Scientist: The target is a FERM domain-containing protein from Macrostomum lignano: MFIVVKYGDNKQQLFNPKCLAQALLANIRERCGCSEDDVLDLSDEDGNVKRISKRLDEDPEIVFRDRESLILVKEIKMTSSEGAEERLYMPLLDQLEDDDSFISEFPGIGEL

The starting antibody Fv, with heavy (HC) and light (LC) chains each numbered sequentially, is: VH: QVQLQQSRAELARPGASVKMSCKASGYTSRLSLIQWVKQRPGQALEWIGYIRINIGEIKNNQKFKDKATLTADKSSSTAYMQLSSLTSDDSAVYYCARKIRNKSYWGQGTTLTVSS VL: DIVLTQSPAILSVTPGDSVSLSCRASQSVGSSLHWYQQRSHESPRLLITYASTLLSGIPSRFSGNGSGTDFTLNINSVETEDFGMYFCQQKKGDSRTFGGGTKLEIK

Colleague: Every structure and effect here comes from computational prediction, not measurement.

Scientist: What are HC I55Y, HC R101K and LC G30E likely to do to binding?

Colleague: Likely nothing much, by prediction, so the starting design remains the running best. HC Y55 gives up target I76, keeps M78 and reaches S80, E86 and L88, hydrogen-bonding to E86. HC K101 preserves the arginine's contacts. But LC E30 puts a negative charge beside target D9, and HC Y27 and R52 lose hydrogen bonds, so the changes may cancel.

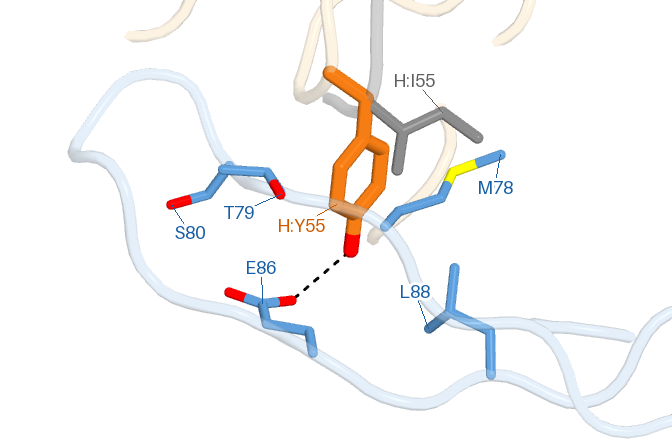
HC I55Y near target M78, E86 and L88, with the old binder overlaid on the new pose, the old side chain gray, the new one orange and target residues blue. Dashes in these pictures mark polar contacts in a single prediction; the text goes by what most predictions agree on, which may be fewer bonds.

Scientist: Label the HC R30L, HC R98H mutant as a predicted gain, loss or neutral for binding.

Colleague: A predicted loss. The arginines formed salt bridges with target E86 and D100, respectively. HC L30 keeps only the packing against L88, and HC H98, shorter and mostly uncharged, hardly reaches D100. Removing positive charge probably suits this acidic surface poorly.

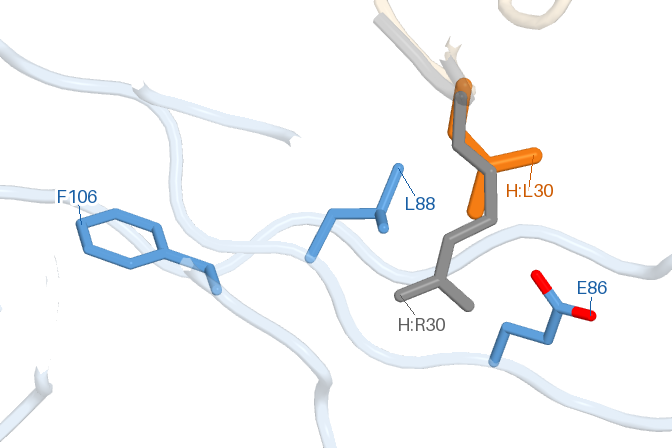
HC R30L with target E86, L88 and F106.

Scientist: Can you tell me whether HC R101I with LC Y50K improves or worsens binding?

Colleague: It's predicted to worsen it greatly, and no reliable pose emerges. HC R101 lay against target S101, its backbone bonding to D99 and S101, while LC Y50 rested on D94 and Q95. Losing that ring or the long basic side chain could be responsible.

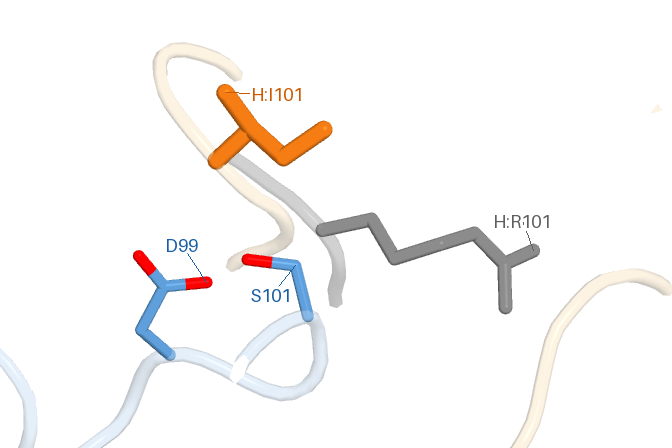
HC R101I with target D99 and S101.

Scientist: Tell me whether HC L31E, HC L33D and LC K91T affect binding.

Colleague: They seem to: predicted binding weakens sharply, again without a trustworthy pose. The leucines contacted target L88, I103 and D98, and LC K91 paired with D98. Adding acids while removing a base probably repels the target's acidic stretch from E97 to D100.

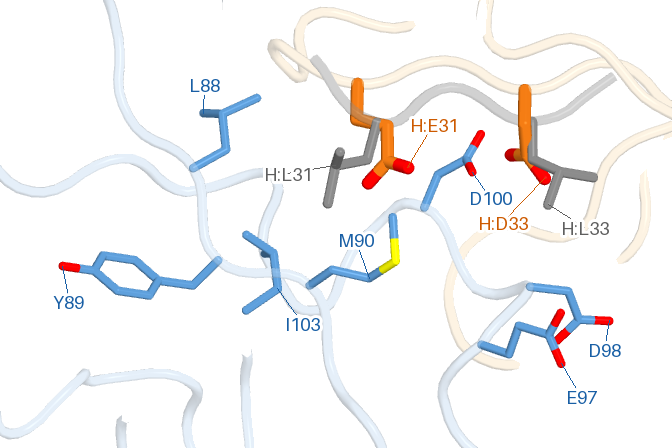
HC L31E and L33D, overlaid on the earlier pose, near target L88, D98, D100 and I103.

Scientist: What are HC L31R, HC K99R and LC G30E likely to do?

Colleague: They're expected to enhance binding, and this mutant becomes the running best. Where leucine touched target L88 and I103, HC R31 runs along L88, M90 and P91 and hydrogen-bonds to the backbone of L96, E97 and D99. Arginine suits such a site, with a greasy stem and a tip that donates hydrogen bonds. HC R99 moves the salt bridge from target D98 to D99, while LC E30 touches D9 despite their like charges. HC R31 looks important, but it isn't tested alone.

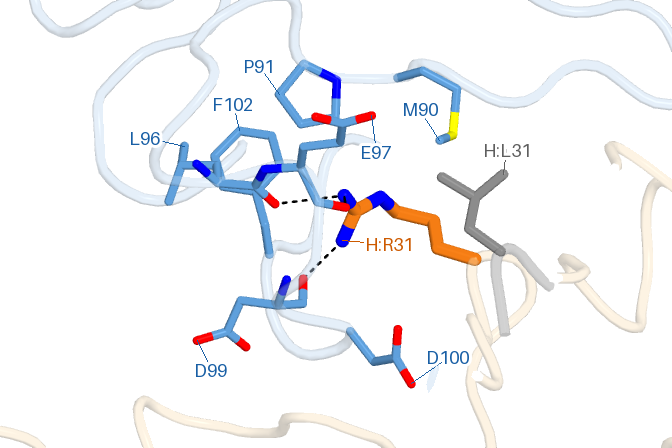
HC L31R with target M90, P91, L96, E97 and D99.

Scientist: Gain, loss or neutral for HC R30G, R31F and R98L?

Colleague: A large predicted loss, with a shifted pose. HC G30 loses its hold on target E86, R87 and L88. HC F31 lies against L88, Y89 and M90, but its ring cannot supply arginine's hydrogen bonds. HC L98 forfeits the D100 salt bridge. Nonpolar contact apparently doesn't compensate.

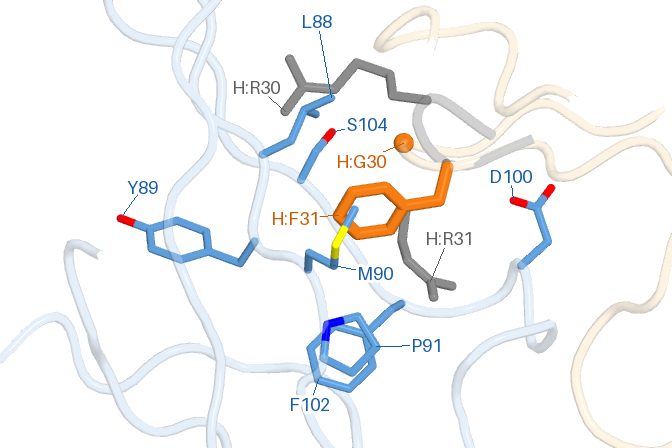
HC R31F and R30G near target L88, Y89, M90 and D100.

Scientist: Do HC T28I and I55Y improve or worsen binding?

Colleague: They worsen it, by prediction. Neither threonine nor isoleucine at HC 28 makes lasting contact. HC Y55 extends from target M78 to E86 and L88, while HC R30 and N102 lose hydrogen bonds. New bonds also form elsewhere, so the contacts don't clearly explain the decline.

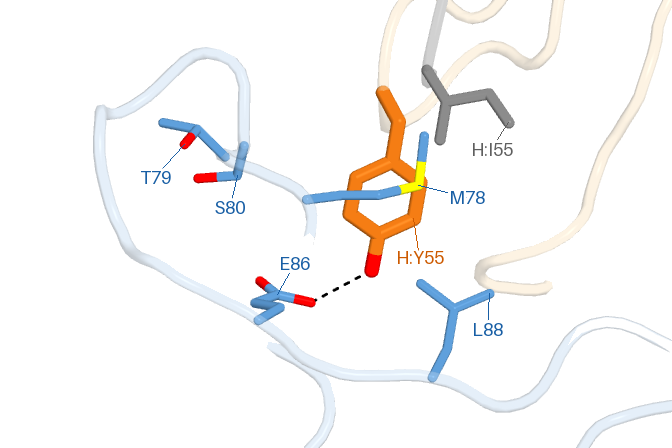
HC I55Y with target M78, E86 and L88.

Scientist: Tell me whether HC Y27H, HC T28K and LC S31Y affect binding.

Colleague: They seem to: modelled binding weakens greatly. HC K28 reaches target I103, but HC H27 loses the tyrosine's packing on D100 and S101. LC S31 hydrogen-bonded to target D9, whereas the bulky tyrosine merely grazes N10. Salt bridges to target E86 and D99 also disappear, suggesting a wider disturbance.

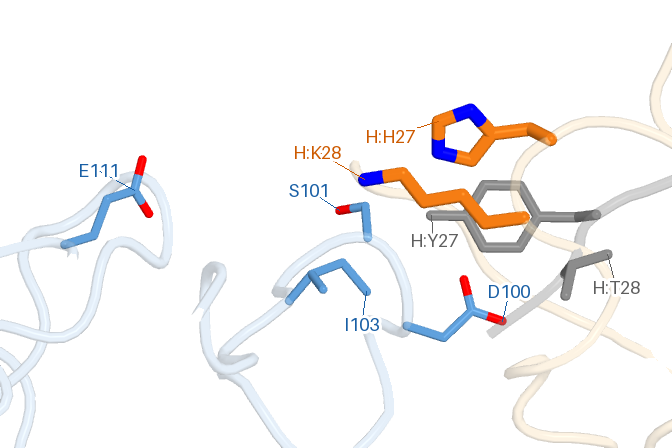
HC Y27H and T28K near target D100, S101 and I103.

Scientist: What's the likely effect of HC Y27I, LC E30P and LC Y50W?

Colleague: They're predicted to diminish binding greatly. HC I27 comes away from target D100 and S101, and LC P30 leaves D9, just brushing N10. LC W50 still covers D94 and Q95, its hydrogen bond moving to the Q95 backbone. That relatively mild change points suspicion toward the other mutations, particularly the repeated loss of HC Y27.

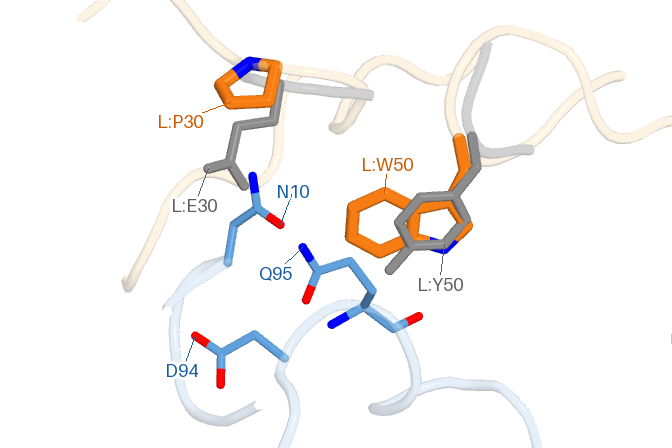
LC Y50W and E30P near target N10, D94 and Q95, with the old binder overlaid on the new pose.

Scientist: How would you label HC S29K with LC Y50Q?

Colleague: A large predicted loss. HC S29 hydrogen-bonded to the target's D100 backbone, while lysine finds no stable partner, so positive charge alone seems insufficient. LC Q50 keeps target Q95 but loses the packing and hydrogen bond at D94.

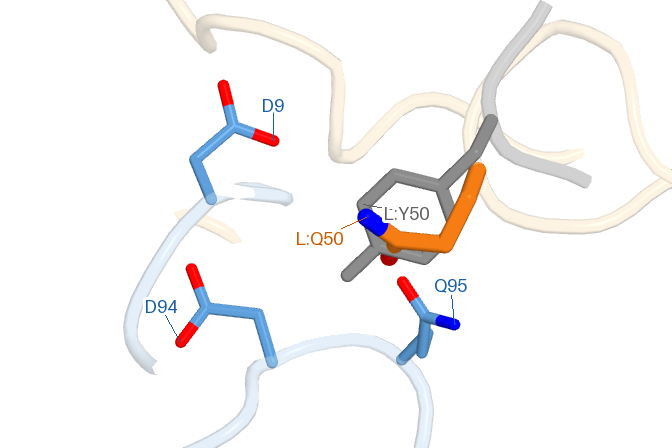
LC Y50Q near target D9, D94 and Q95.

Scientist: Can you tell me whether HC S29N, HC R52K and LC E30Y improve or worsen binding?

Colleague: They're expected to worsen it greatly, with no dependable pose. The original residues contacted target D100, M90 and E97, and D9, respectively. Both replacements of HC S29 appear in much poorer mutants, hinting that its small hydroxyl side chain fits best, though neither is isolated.

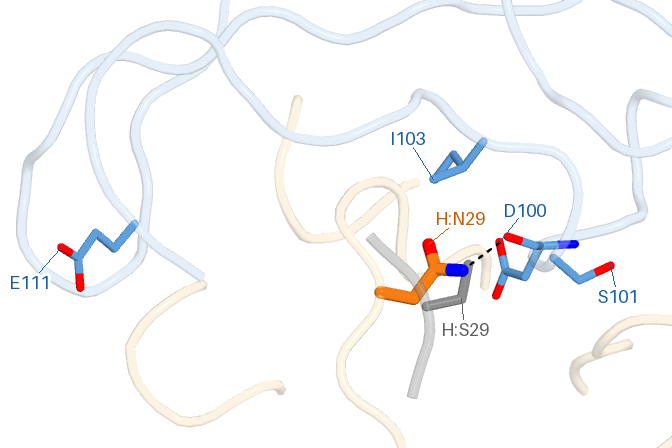
HC S29N near target D100, S101 and I103.

Scientist: Do HC R52I and I55V affect binding?

Colleague: They seem to: predicted binding improves, and both are carried forward. HC I52 gives up arginine's bond to the target's E97 backbone but keeps M90 and adds L88. HC V55 keeps M78 and also reaches L88. Branched hydrocarbons plausibly suit this hydrophobic strand surface, while HC Y50 and K59 take over at target E97.

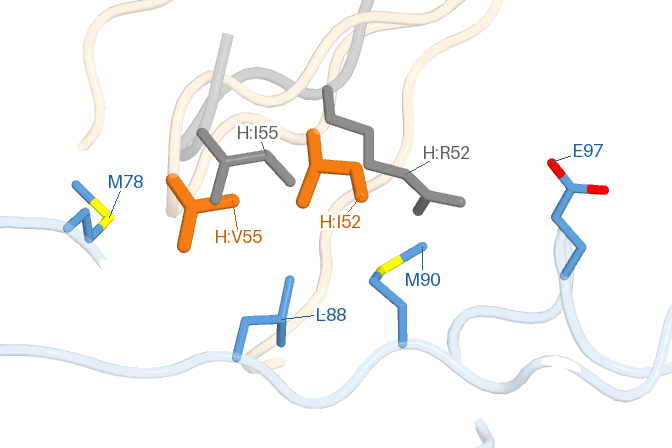
HC I55V and R52I with target M78, L88, M90 and E97.

Scientist: What are HC R30Y, E57Y and R101K likely to do?

Colleague: They're predicted to enhance binding, giving a new running best. By now HC R30 has no salt bridge and only rests against target F106; tyrosine covers both F106 and I103. HC Y57 spreads over target I76, M78 and L88, where glutamate touched only I76. HC K101 keeps the backbone bond to D99. The broad rings probably help by burying hydrophobic surface.

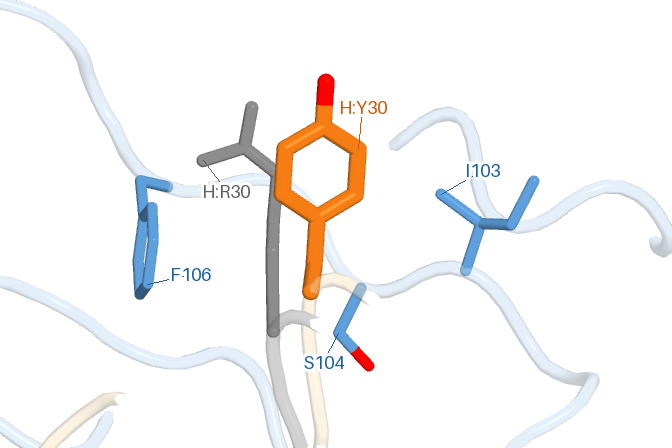
HC R30Y with target I103, S104 and F106.

Scientist: Gain, loss or neutral for HC T28I and V55Y?

Colleague: A predicted gain, and both stay in the running best. Unlike the idle threonine, HC I28 nestles against target G108, I109 and L112, with a backbone hydrogen bond to G110. HC G26 and Y27 join it along this target tail. HC Y55 covers M78, E86 and L88, where valine had come to touch only L88. The same residue pair gave a predicted loss earlier, so its value apparently depends on the intervening mutations.

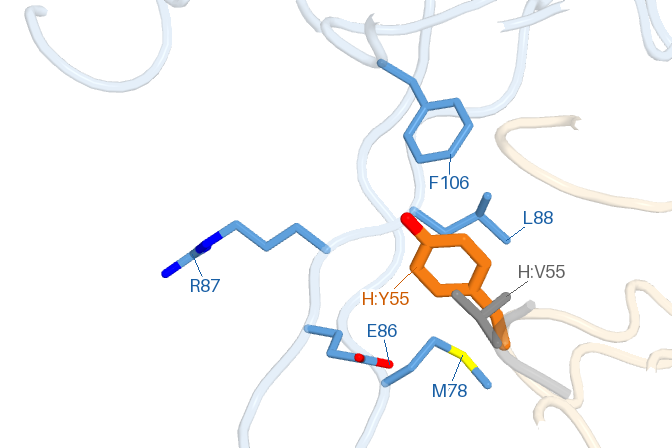
HC V55Y with target M78, E86 and L88.

Scientist: Do HC G26N, L33Y and I100P improve or worsen binding?

Colleague: They're predicted to worsen it, so they're dropped. HC Y33 keeps the backbone bond to target D100 and adds packing on M90 and D98, while HC P100 sits closer against D100. But HC N26 loses glycine's backbone bond to L112, and HC Y27 and I28 lose tail contacts. Loosening that tail may outweigh the additions.

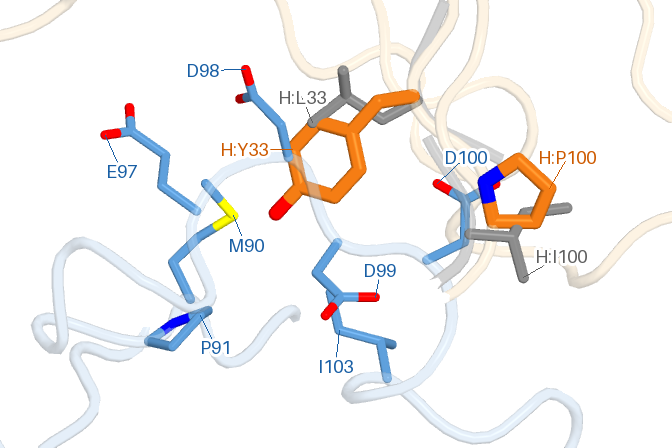
HC L33Y and I100P near target M90, D98 and D100.

Scientist: Which design comes out best overall?

Colleague: The one carrying HC T28I, R30Y, L31R, R52I, I55Y, E57Y, K99R and R101K, plus LC G30E. It has a confidently modelled interface and far better predicted binding than the start.

Its sequence is: VH: QVQLQQSRAELARPGASVKMSCKASGYISYRSLIQWVKQRPGQALEWIGYIIINYGYIKNNQKFKDKATLTADKSSSTAYMQLSSLTSDDSAVYYCARRIKNKSYWGQGTTLTVSS VL: DIVLTQSPAILSVTPGDSVSLSCRASQSVESSLHWYQQRSHESPRLLITYASTLLSGIPSRFSGNGSGTDFTLNINSVETEDFGMYFCQQKKGDSRTFGGGTKLEIK

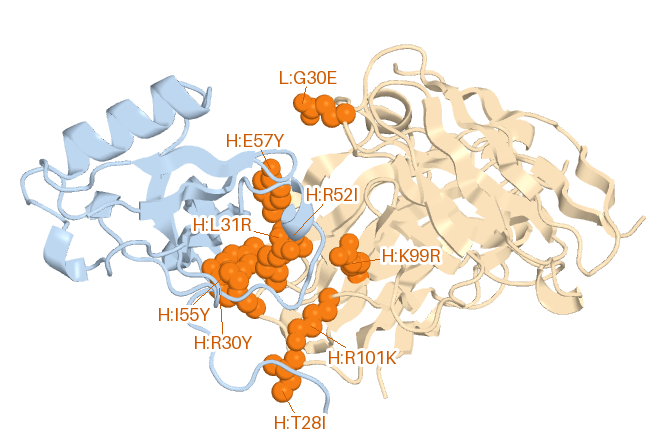
The final complex, with the target pale blue, the binder pale orange and side chains differing from the start as orange spheres.

Scientist: What does this target want from a binder?

Colleague: The predictions favor basic and hydrogen-bonding side chains around target E97 to D100. HC R98, HC K59, LC K91 and LC R96 supply salt bridges, while HC R31 and the small HC S29 bond to the target's backbone. HC 99 and 101 stay basic too.

The hydrophobic surface of target I76, M78, L88, M90, I103 and F106 favors isoleucine at HC 52 and, in that setting, tyrosines at HC 30, 55 and 57. HC G26, Y27 and I28 hold the target's tail, LC Y50 covers D94 and Q95, and LC S31 bonds to D9.

The predictions argue against adding acids near the acidic stretch, removing its basic partners, enlarging HC G26 or S29, or replacing HC Y27 or LC Y50. Because the mutations come in groups, these preferences remain inferences.